Replacements in a nanobody against a YwqK family antitoxin

A tryptophan stands out on the strands of this site, its broad indole ring touched by two loops of the starting nanobody. The target is a YwqK family antitoxin from Bacteroidota, possibly just one domain of the protein. All structures and binding effects described here come from computation, and none from measurement.

Target sequence: MRKILLLLLVFGLWSCTSDPYEYVELTHPDGTPQVVKYYKTEDKKVLLRKIEYHENGQKRIEGTFKNGVRDGEWNAWFADGKLWSRGHFKDGKENGLKTVWHPNGQKYYEGEVKNNERTGIWKFWDLDGNLQKEVDYDNP

Starting nanobody: QVQLQESGGGLVQPGGSLRLSCAASGTTFRAKELGWYRQAPGKERELVASIFSAANRDYAESVEGRFTISRDNVKNTLYLQMNSLKPEDTAMYYCRDEPEQSWGQGTQVTVSS

Folding the sequences together gives this model.
Amino acid sequence: MRKILLLLLVFGLWSCTSDPYEYVELTHPDGTPQVVKYYKTEDKKVLLRKIEYHENGQKRIEGTFKNGVRDGEWNAWFADGKLWSRGHFKDGKENGLKTVWHPNGQKYYEGEVKNNERTGIWKFWDLDGNLQKEVDYDNP
Amino acid sequence: QVQLQESGGGLVQPGGSLRLSCAASGTTFRAKELGWYRQAPGKERELVASIFSAANRDYAESVEGRFTISRDNVKNTLYLQMNSLKPEDTAMYYCRDEPEQSWGQGTQVTVSS
Repeated sequence: MRKILLLLLVFGLWSCTSDPYEYVELTHPDGTPQVVKYYKTEDKKVLLRKIEYHENGQKRIEGTFKNGVRDGEWNAWFADGKLWSRGHFKDGKENGLKTVWHPNGQKYYEGEVKNNERTGIWKFWDLDGNLQKEVDYDNP
Repeated sequence: QVQLQESGGGLVQPGGSLRLSCAASGTTFRAKELGWYRQAPGKERELVASIFSAANRDYAESVEGRFTISRDNVKNTLYLQMNSLKPEDTAMYYCRDEPEQSWGQGTQVTVSS
């Protein structure tokens, strides 16, 4: 008595999640990426994110977009990987904490931004990390 | 007190080039973030380019590949090299010392069409 084993190929239907479309917009002279943009789809109609690179391959600028404008946290780095600046955008305008650093990694100045305008107390430090001044942009 | 003076604006044909300069007194540009801004008639002032160092520059999407920001710390001067100019680049151009948020008087760039 012979049994015939019917092998059913079951392929799982994946959810149709698609990764963002990566587009290398510019390259450095050595051919490594300089400007990389991430779009929702290959037609490049919805820009989601940008990463720019130093010639050494370290990130230079990174941030996100919403509705065609900057939105969310935006970062820039020196070539050695230390933060240069961090800011926040809402609807294409700076809104939230802004921090800028000296090249040695110490904070340079920091404060709040609302709708592109400085608000509240802004602090300024020297290269040794000593507070040099404060400016109250609500009562300058 | 910081004082900034822009120069190098003018009238140019589409596809032409200009080099803007911004001289500073009462401050040093060394180790400072600096920016060029522009304002066209009836529009808000917008960032064009910013610089911390030769390796740390950022550009508005509309000018990337055509404009170059640079500085000369010995001369205490900020530059904007503008190539492949278009009529939509017509604006008053301002430099800014970003830590102090000090503005210059501006220099007019007009690209005739």

Residues are numbered sequentially along each chain, without an antibody numbering scheme. The tryptophan is the target's Trp84, contacted by the binder's Glu33 in CDR1 and Phe52 and Asn56 in CDR2. The binder's CDR3 lies against the target's Tyr108, Tyr109, Arg118 and Lys133. Each variant is built on and compared with the baseline, the best design up to that point, which is initially the starting nanobody.

Variant 1. E98V replaces a CDR3 glutamate whose backbone hydrogen-bonds to the target's Arg118. Computed binding goes down sharply, and the baseline stands. The variant has no reliable pose from which to read contacts. Valine has the same backbone groups, so the cause may be indirect: its branched side chain could alter the loop's shape, or the negative charge near the arginine could be missed.

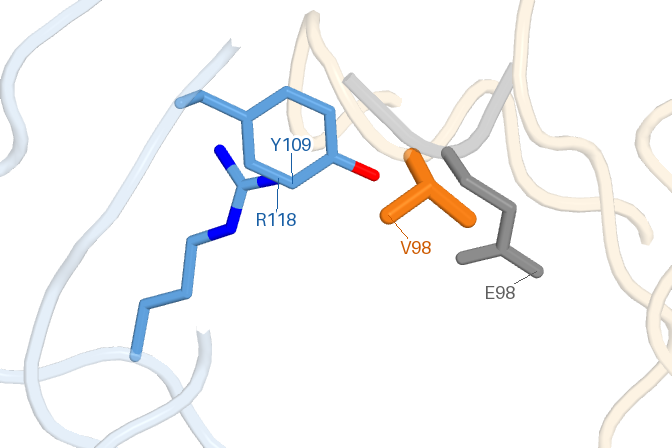
E98V beside the target's Tyr109 and Arg118, with the old side chain in gray, the new one in orange and target residues in blue. Dashes in these pictures mark polar contacts in a single prediction; a bond that most other predictions lack is treated as absent in the text.

Variant 2. N56I changes a CDR2 asparagine that hydrogen-bonds to the backbone of the target's Trp77 and rests against its Phe78 and Trp84. The replacement is predicted to be damaging and is dropped. The binder can no longer be placed with confidence. A hydrophobic side chain might seem suited to two aromatic rings, but isoleucine branches close to the backbone and may fit poorly here. It also cannot make the side-chain hydrogen bond.

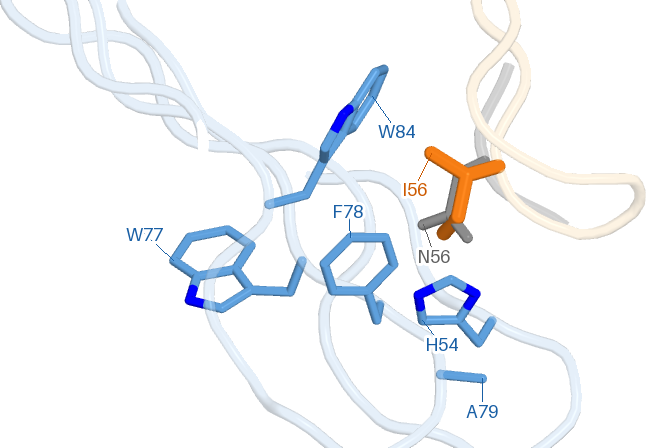
N56I among the target's His54, Trp77, Phe78, Ala79 and Trp84.

Variant 3. E33Y+A55R alters two loops. In CDR1, Glu33 lies against the target's Trp84 and hydrogen-bonds to its Tyr109, while Ala55 in CDR2 only grazes the target's His54 and Arg60. The pair is predicted to be severely damaging and is not kept. No dependable pose emerges. A rigid ring could crowd Trp84, and an arginine could be repelled by Arg60, but the two effects cannot be separated.

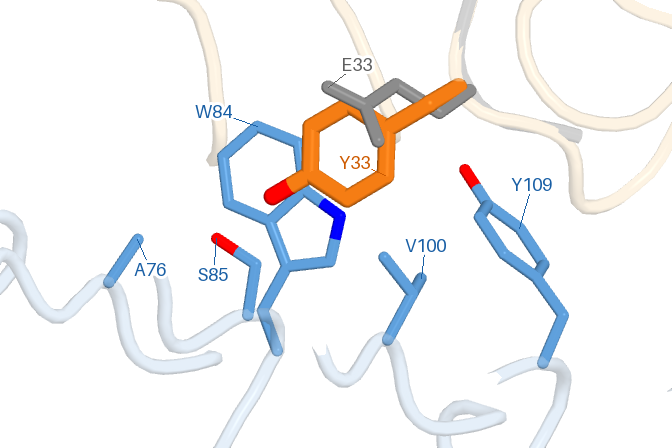
E33Y, with the variant laid onto the earlier design's pose, near the target's Trp84, Val100 and Tyr109.

Variant 4. N56G removes the CDR2 side chain that reaches the target's Trp77 backbone, Phe78 and Trp84. Computed binding goes down by a large margin, leaving the baseline unchanged. The placement of the binder is again uncertain. Glycine offers the rings no side chain to pack against and makes the backbone more flexible, either of which could loosen CDR2.

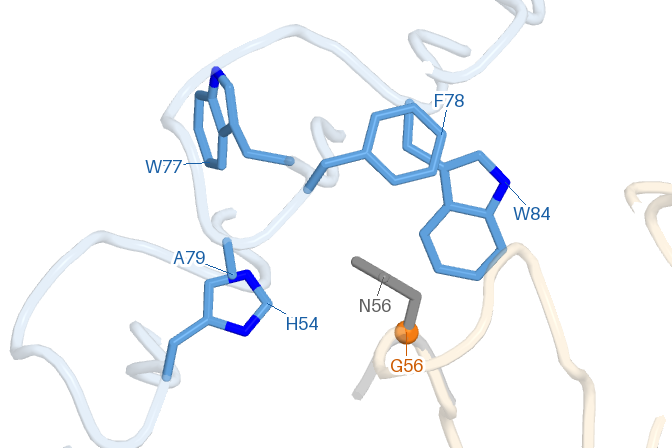
N56G, with the variant laid onto the earlier design's pose, beside the target's Trp77, Phe78 and Trp84.

Variant 5. F52V+P99Y replaces two rings. Phe52 in CDR2 nestles against the target's Phe78, Trp84 and Pro103. Pro99 in CDR3 sits on the target's Tyr108 and Tyr109, with a backbone hydrogen bond to Arg118. The combination is predicted to be highly damaging and is discarded. It gives no trustworthy pose. Valine probably covers less of the aromatic patch, and tyrosine adds bulk while removing proline's backbone restraint, but neither can be blamed individually.

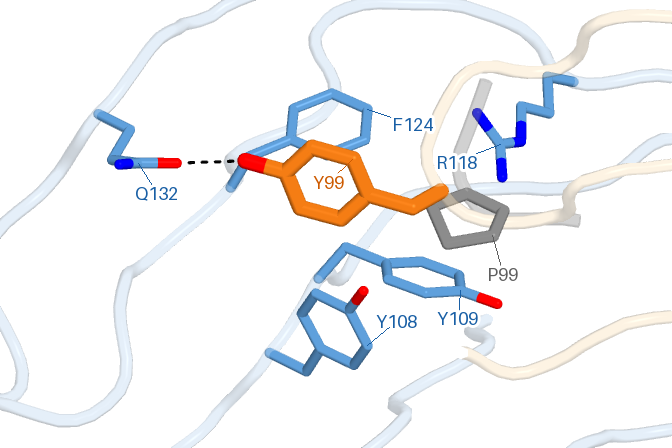
P99Y among the target's Tyr108, Tyr109, Arg118 and Phe124.

Variant 6. A55D puts a carboxylate in CDR2, where alanine makes only glancing contact with the target's His54 and Arg60. Computed binding goes up, and this becomes the baseline. Asp55 touches the same two residues just as lightly. The only new contact is an unfavorable-looking approach of the binder's Glu64 to the target's Glu25, so the contacts do not explain the gain. A mild attraction toward Arg60 is one possibility.

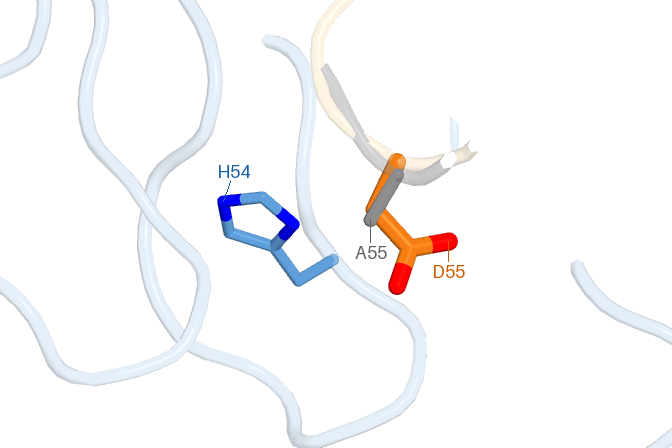
A55D next to the target's His54.

Variant 7. R57K exchanges one positive side chain for another at a CDR2 position whose backbone hydrogen-bonds to the target's Arg60. The replacement is predicted to be advantageous and joins A55D in the baseline. Lys57 makes the same backbone bond, with no new contact to account for the improvement. Its smaller charged tip may be easier to accommodate near the target's arginine.

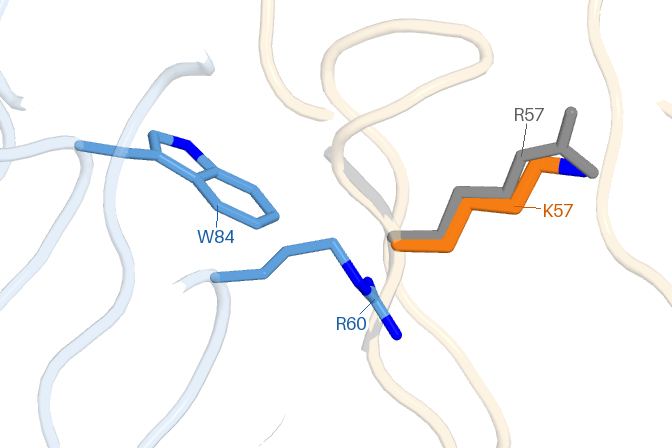
R57K near the target's Arg60 and Trp84.

Variant 8. A31D introduces an acid in CDR1, where alanine just brushes the target's Tyr108. Computed binding goes down, so Ala31 stays. The aspartate's contact with Tyr108 is equally faint, which leaves the loss unexplained. The replacement made at position 55 evidently does not transfer to every alanine at the rim.

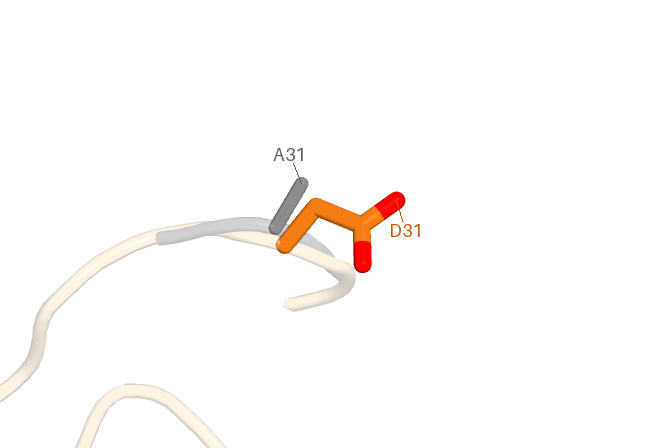
A31D, with no target residue close enough to be drawn.

Variant 9. E100Q+Q101E moves a negative charge one step along CDR3. The binder's Glu100 forms a salt bridge with the target's Lys133, and Gln101 leans on the target's Arg118. The swap is predicted to be damaging and is not carried forward. Gln100 reaches Lys133 with only a hydrogen bond, while Glu101 lies against Arg118 without forming a salt bridge. An ion pair thus appears to be lost without compensation, although neither replacement is tested alone.

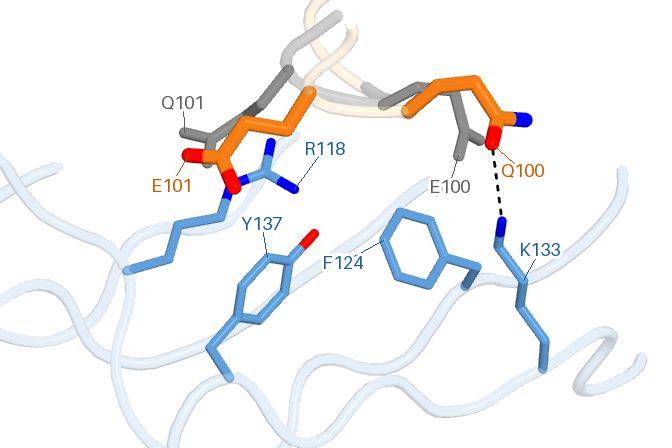
E100Q+Q101E near the target's Arg118, Phe124, Lys133 and Tyr137.

Variant 10. N56V places a compact hydrophobic residue at the CDR2 asparagine that bonds to the target's Trp77 backbone and touches Phe78 and Trp84. Computed binding goes down steeply, and the baseline holds. Val56 keeps both ring contacts but lacks the hydrogen bond. The target's Arg70 also loses a backbone hydrogen bond from the binder's Tyr59 and a salt bridge with the binder's Glu61, which gains one with the target's Lys37. Valine branches as isoleucine does, and that shape may displace this whole stretch of the binder.

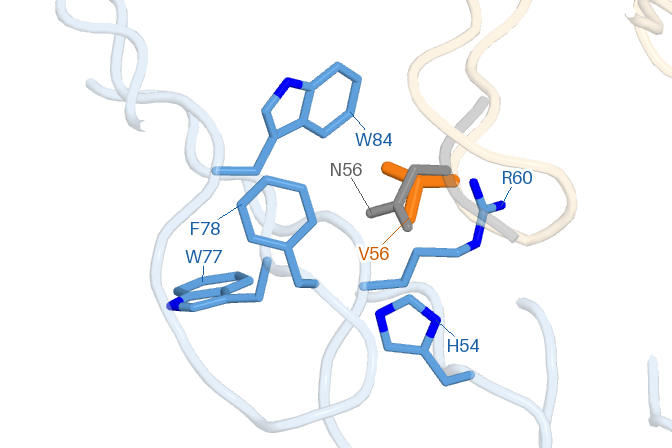
N56V among the target's His54, Arg60, Trp77, Phe78 and Trp84.

Variant 11. N56D+P99D adds acids to CDR2 and CDR3. The binder's Asn56 contacts the target's Trp77, Phe78 and Trp84, and its Pro99 contacts the target's Tyr108, Tyr109 and Arg118. Together the replacements are predicted to be strongly damaging, and both are dropped. The complex has no well-defined pose. Each puts a charge against aromatic rings, where shedding water is likely to be costly, but their separate contributions are unknown.

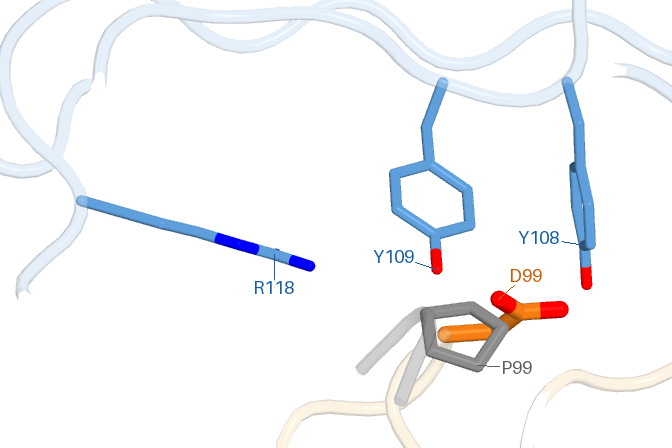
P99D, with the variant laid onto the earlier design's pose, beside the target's Tyr108, Tyr109 and Arg118.

Variant 12. L34F enlarges a CDR1 residue that has no persistent contact with the target. Computed binding goes up, and Phe34 enters the baseline alongside Asp55 and Lys57. The new ring makes no steady target contact either, and the binder's neighboring Glu33 loses its hydrogen bond to the target's Tyr109. The interface offers no explanation, though the ring may improve packing within the nanobody and so support its loops.

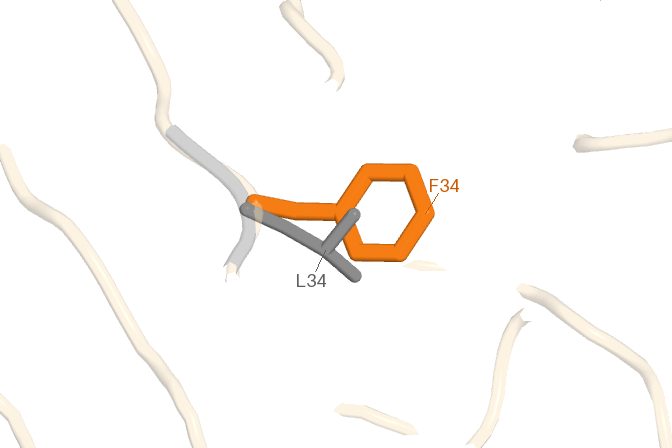
L34F, with no target residue near enough to be drawn.

Variant 13. N56A+Y59V shrinks two CDR2 residues. Asn56 bonds to the target's Trp77 backbone and packs against Phe78 and Trp84, while the backbone of Tyr59 bonds to the target's Arg70. The pair is predicted to be advantageous, and both pass into the baseline. Ala56 retains the two ring contacts without the hydrogen bond, and Val59 only skims Arg70. Elsewhere, the binder's Asp55 gains a hydrogen bond to the target's Ala79 backbone, its Phe52 reaches the target's Tyr108, and its Glu33 regains the bond to Tyr109. The Trp77 bond is therefore dispensable in this setting. A methyl group may supply the packing that glycine lacks without the awkward branching of valine or isoleucine, but the credit belongs to the pair.

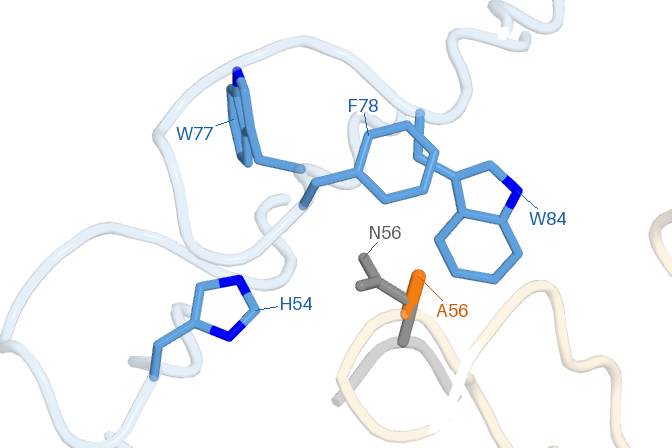
N56A beside the target's His54, Trp77, Phe78 and Trp84.

Variant 14. D58G removes a CDR2 aspartate that forms a salt bridge with the target's Arg70, packs against its Ile61 and Trp84, and sits close to the like charge of its Glu52. Computed binding goes down, and Asp58 is retained. Gly58 has only faint contact with the target's Arg60, Ile61 and Trp84, and the binder's Asp55 loses its bond to the Ala79 backbone. The salt bridge and packing probably outweigh any repulsion from Glu52.

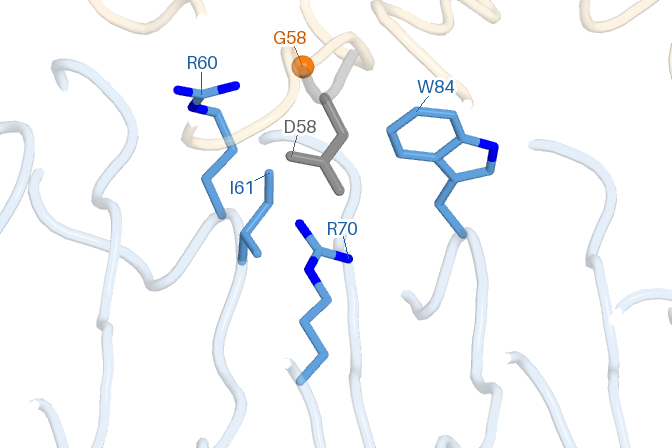
D58G among the target's Arg60, Ile61, Arg70 and Trp84.

Variant 15. E33D shortens by one methylene the CDR1 glutamate that lies on the target's Trp84 and hydrogen-bonds to Tyr109. The replacement is predicted to be very damaging, and the baseline is unchanged. Asp33 keeps the hydrogen bond but no longer packs on Trp84. The binder's Phe52 also comes away from the target's Phe78, Pro103 and Tyr108. New contacts from the binder's Ala54 to Phe78 and its Gln101 to the target's Tyr137 do not make up the loss. Charge and hydrogen bonding survive, so side-chain length seems to be what matters.

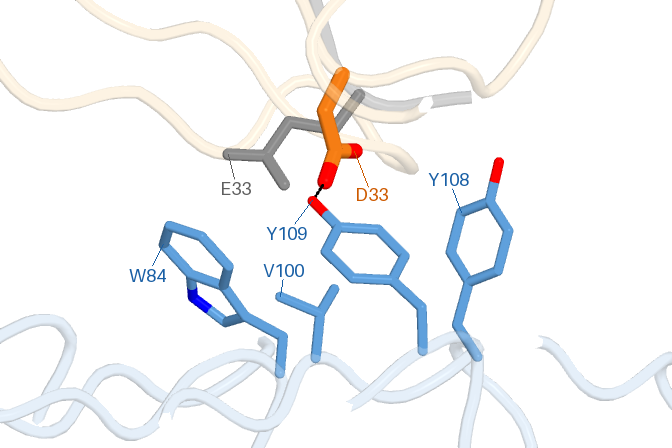
E33D near the target's Trp84, Val100, Tyr108 and Tyr109.

Variant 16. D55W puts an indole in place of the CDR2 aspartate that now touches the target's Ala79 and hydrogen-bonds to its backbone. Computed binding goes down markedly, so the aspartate remains. Trp55 still touches Ala79, but loses the hydrogen bond and finds no new partner. Alanine also ranks below aspartate here, which suggests that this edge suits a small acidic group and has little use for extra bulk.

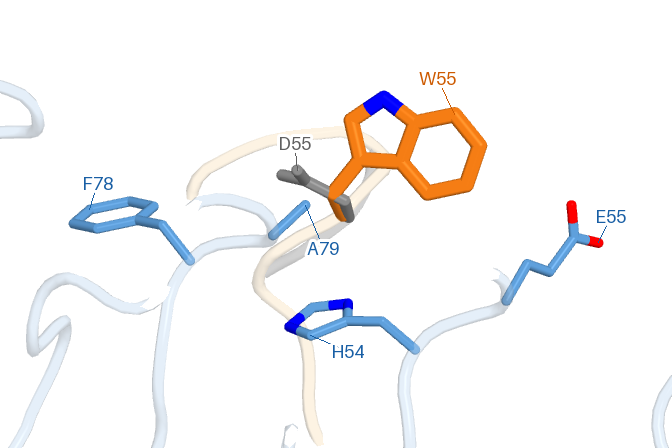
D55W beside the target's His54, Glu55, Phe78 and Ala79.

Variant 17. E33K reverses the charge of the CDR1 residue that rests on the target's Trp84 and bonds to Tyr109. The replacement is predicted to be tolerated, with computed binding about level, and the baseline keeps Glu33. Lys33 packs on Trp84, lacks the Tyr109 bond and approaches the like charge of the target's Lys98. The binder's Phe52 gains contact with the target's Val100, and its Asp58 is no longer close to the target's Glu52. Taken with aspartate, and more tentatively with the paired tyrosine replacement, this suggests that a long, flexible chain along Trp84 matters more than the sign of its charge.

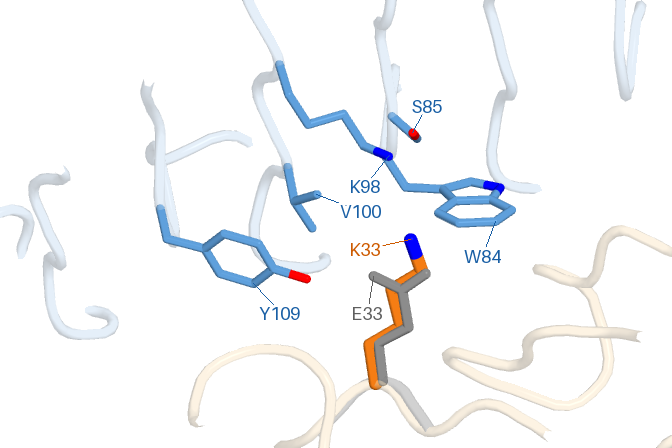
E33K among the target's Trp84, Ser85, Lys98, Val100 and Tyr109.

The best design overall is variant 13, carrying L34F+A55D+N56A+R57K+Y59V. Its predicted binding is far better than that of the starting nanobody, and its interface is modelled with confidence.

Final nanobody: QVQLQESGGGLVQPGGSLRLSCAASGTTFRAKEFGWYRQAPGKERELVASIFSADAKDVAESVEGRFTISRDNVKNTLYLQMNSLKPEDTAMYYCRDEPEQSWGQGTQVTVSS

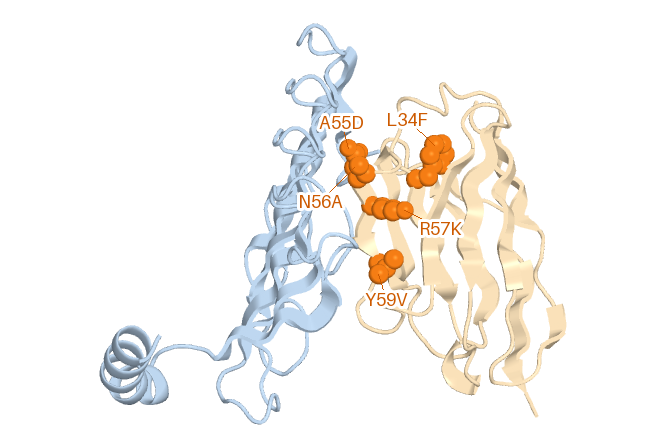
The whole final complex, with the target in pale blue, the binder in pale orange and the side chains that differ from the start as orange spheres.

The predictions favor a binder that covers the target's Trp84 and Phe78 with closely fitting side chains. That means a long, flexible residue at binder position 33, glutamate or lysine, and alanine at 56, supported only in combination with Val59. The best design also keeps Phe52 on this patch and Pro99 on the target's Tyr108 and Tyr109, though both are only replaced in pairs.

Around this center, the predictions favor acids at specific binder positions: Asp55 by the target's Ala79 backbone, Asp58 with Arg70, Glu98 by Arg118 and probably Glu100 with Lys133. Lysine is preferred to arginine at 57, and phenylalanine to leucine at 34, for reasons the contacts do not reveal. The framework residues Glu44, Glu61 and Glu64 add modelled salt bridges whose value is untested. The replacements to avoid, by these predictions, are aspartate at 31 or 33, tryptophan at 55, glycine, valine or isoleucine at 56, glycine at 58 and valine at 98.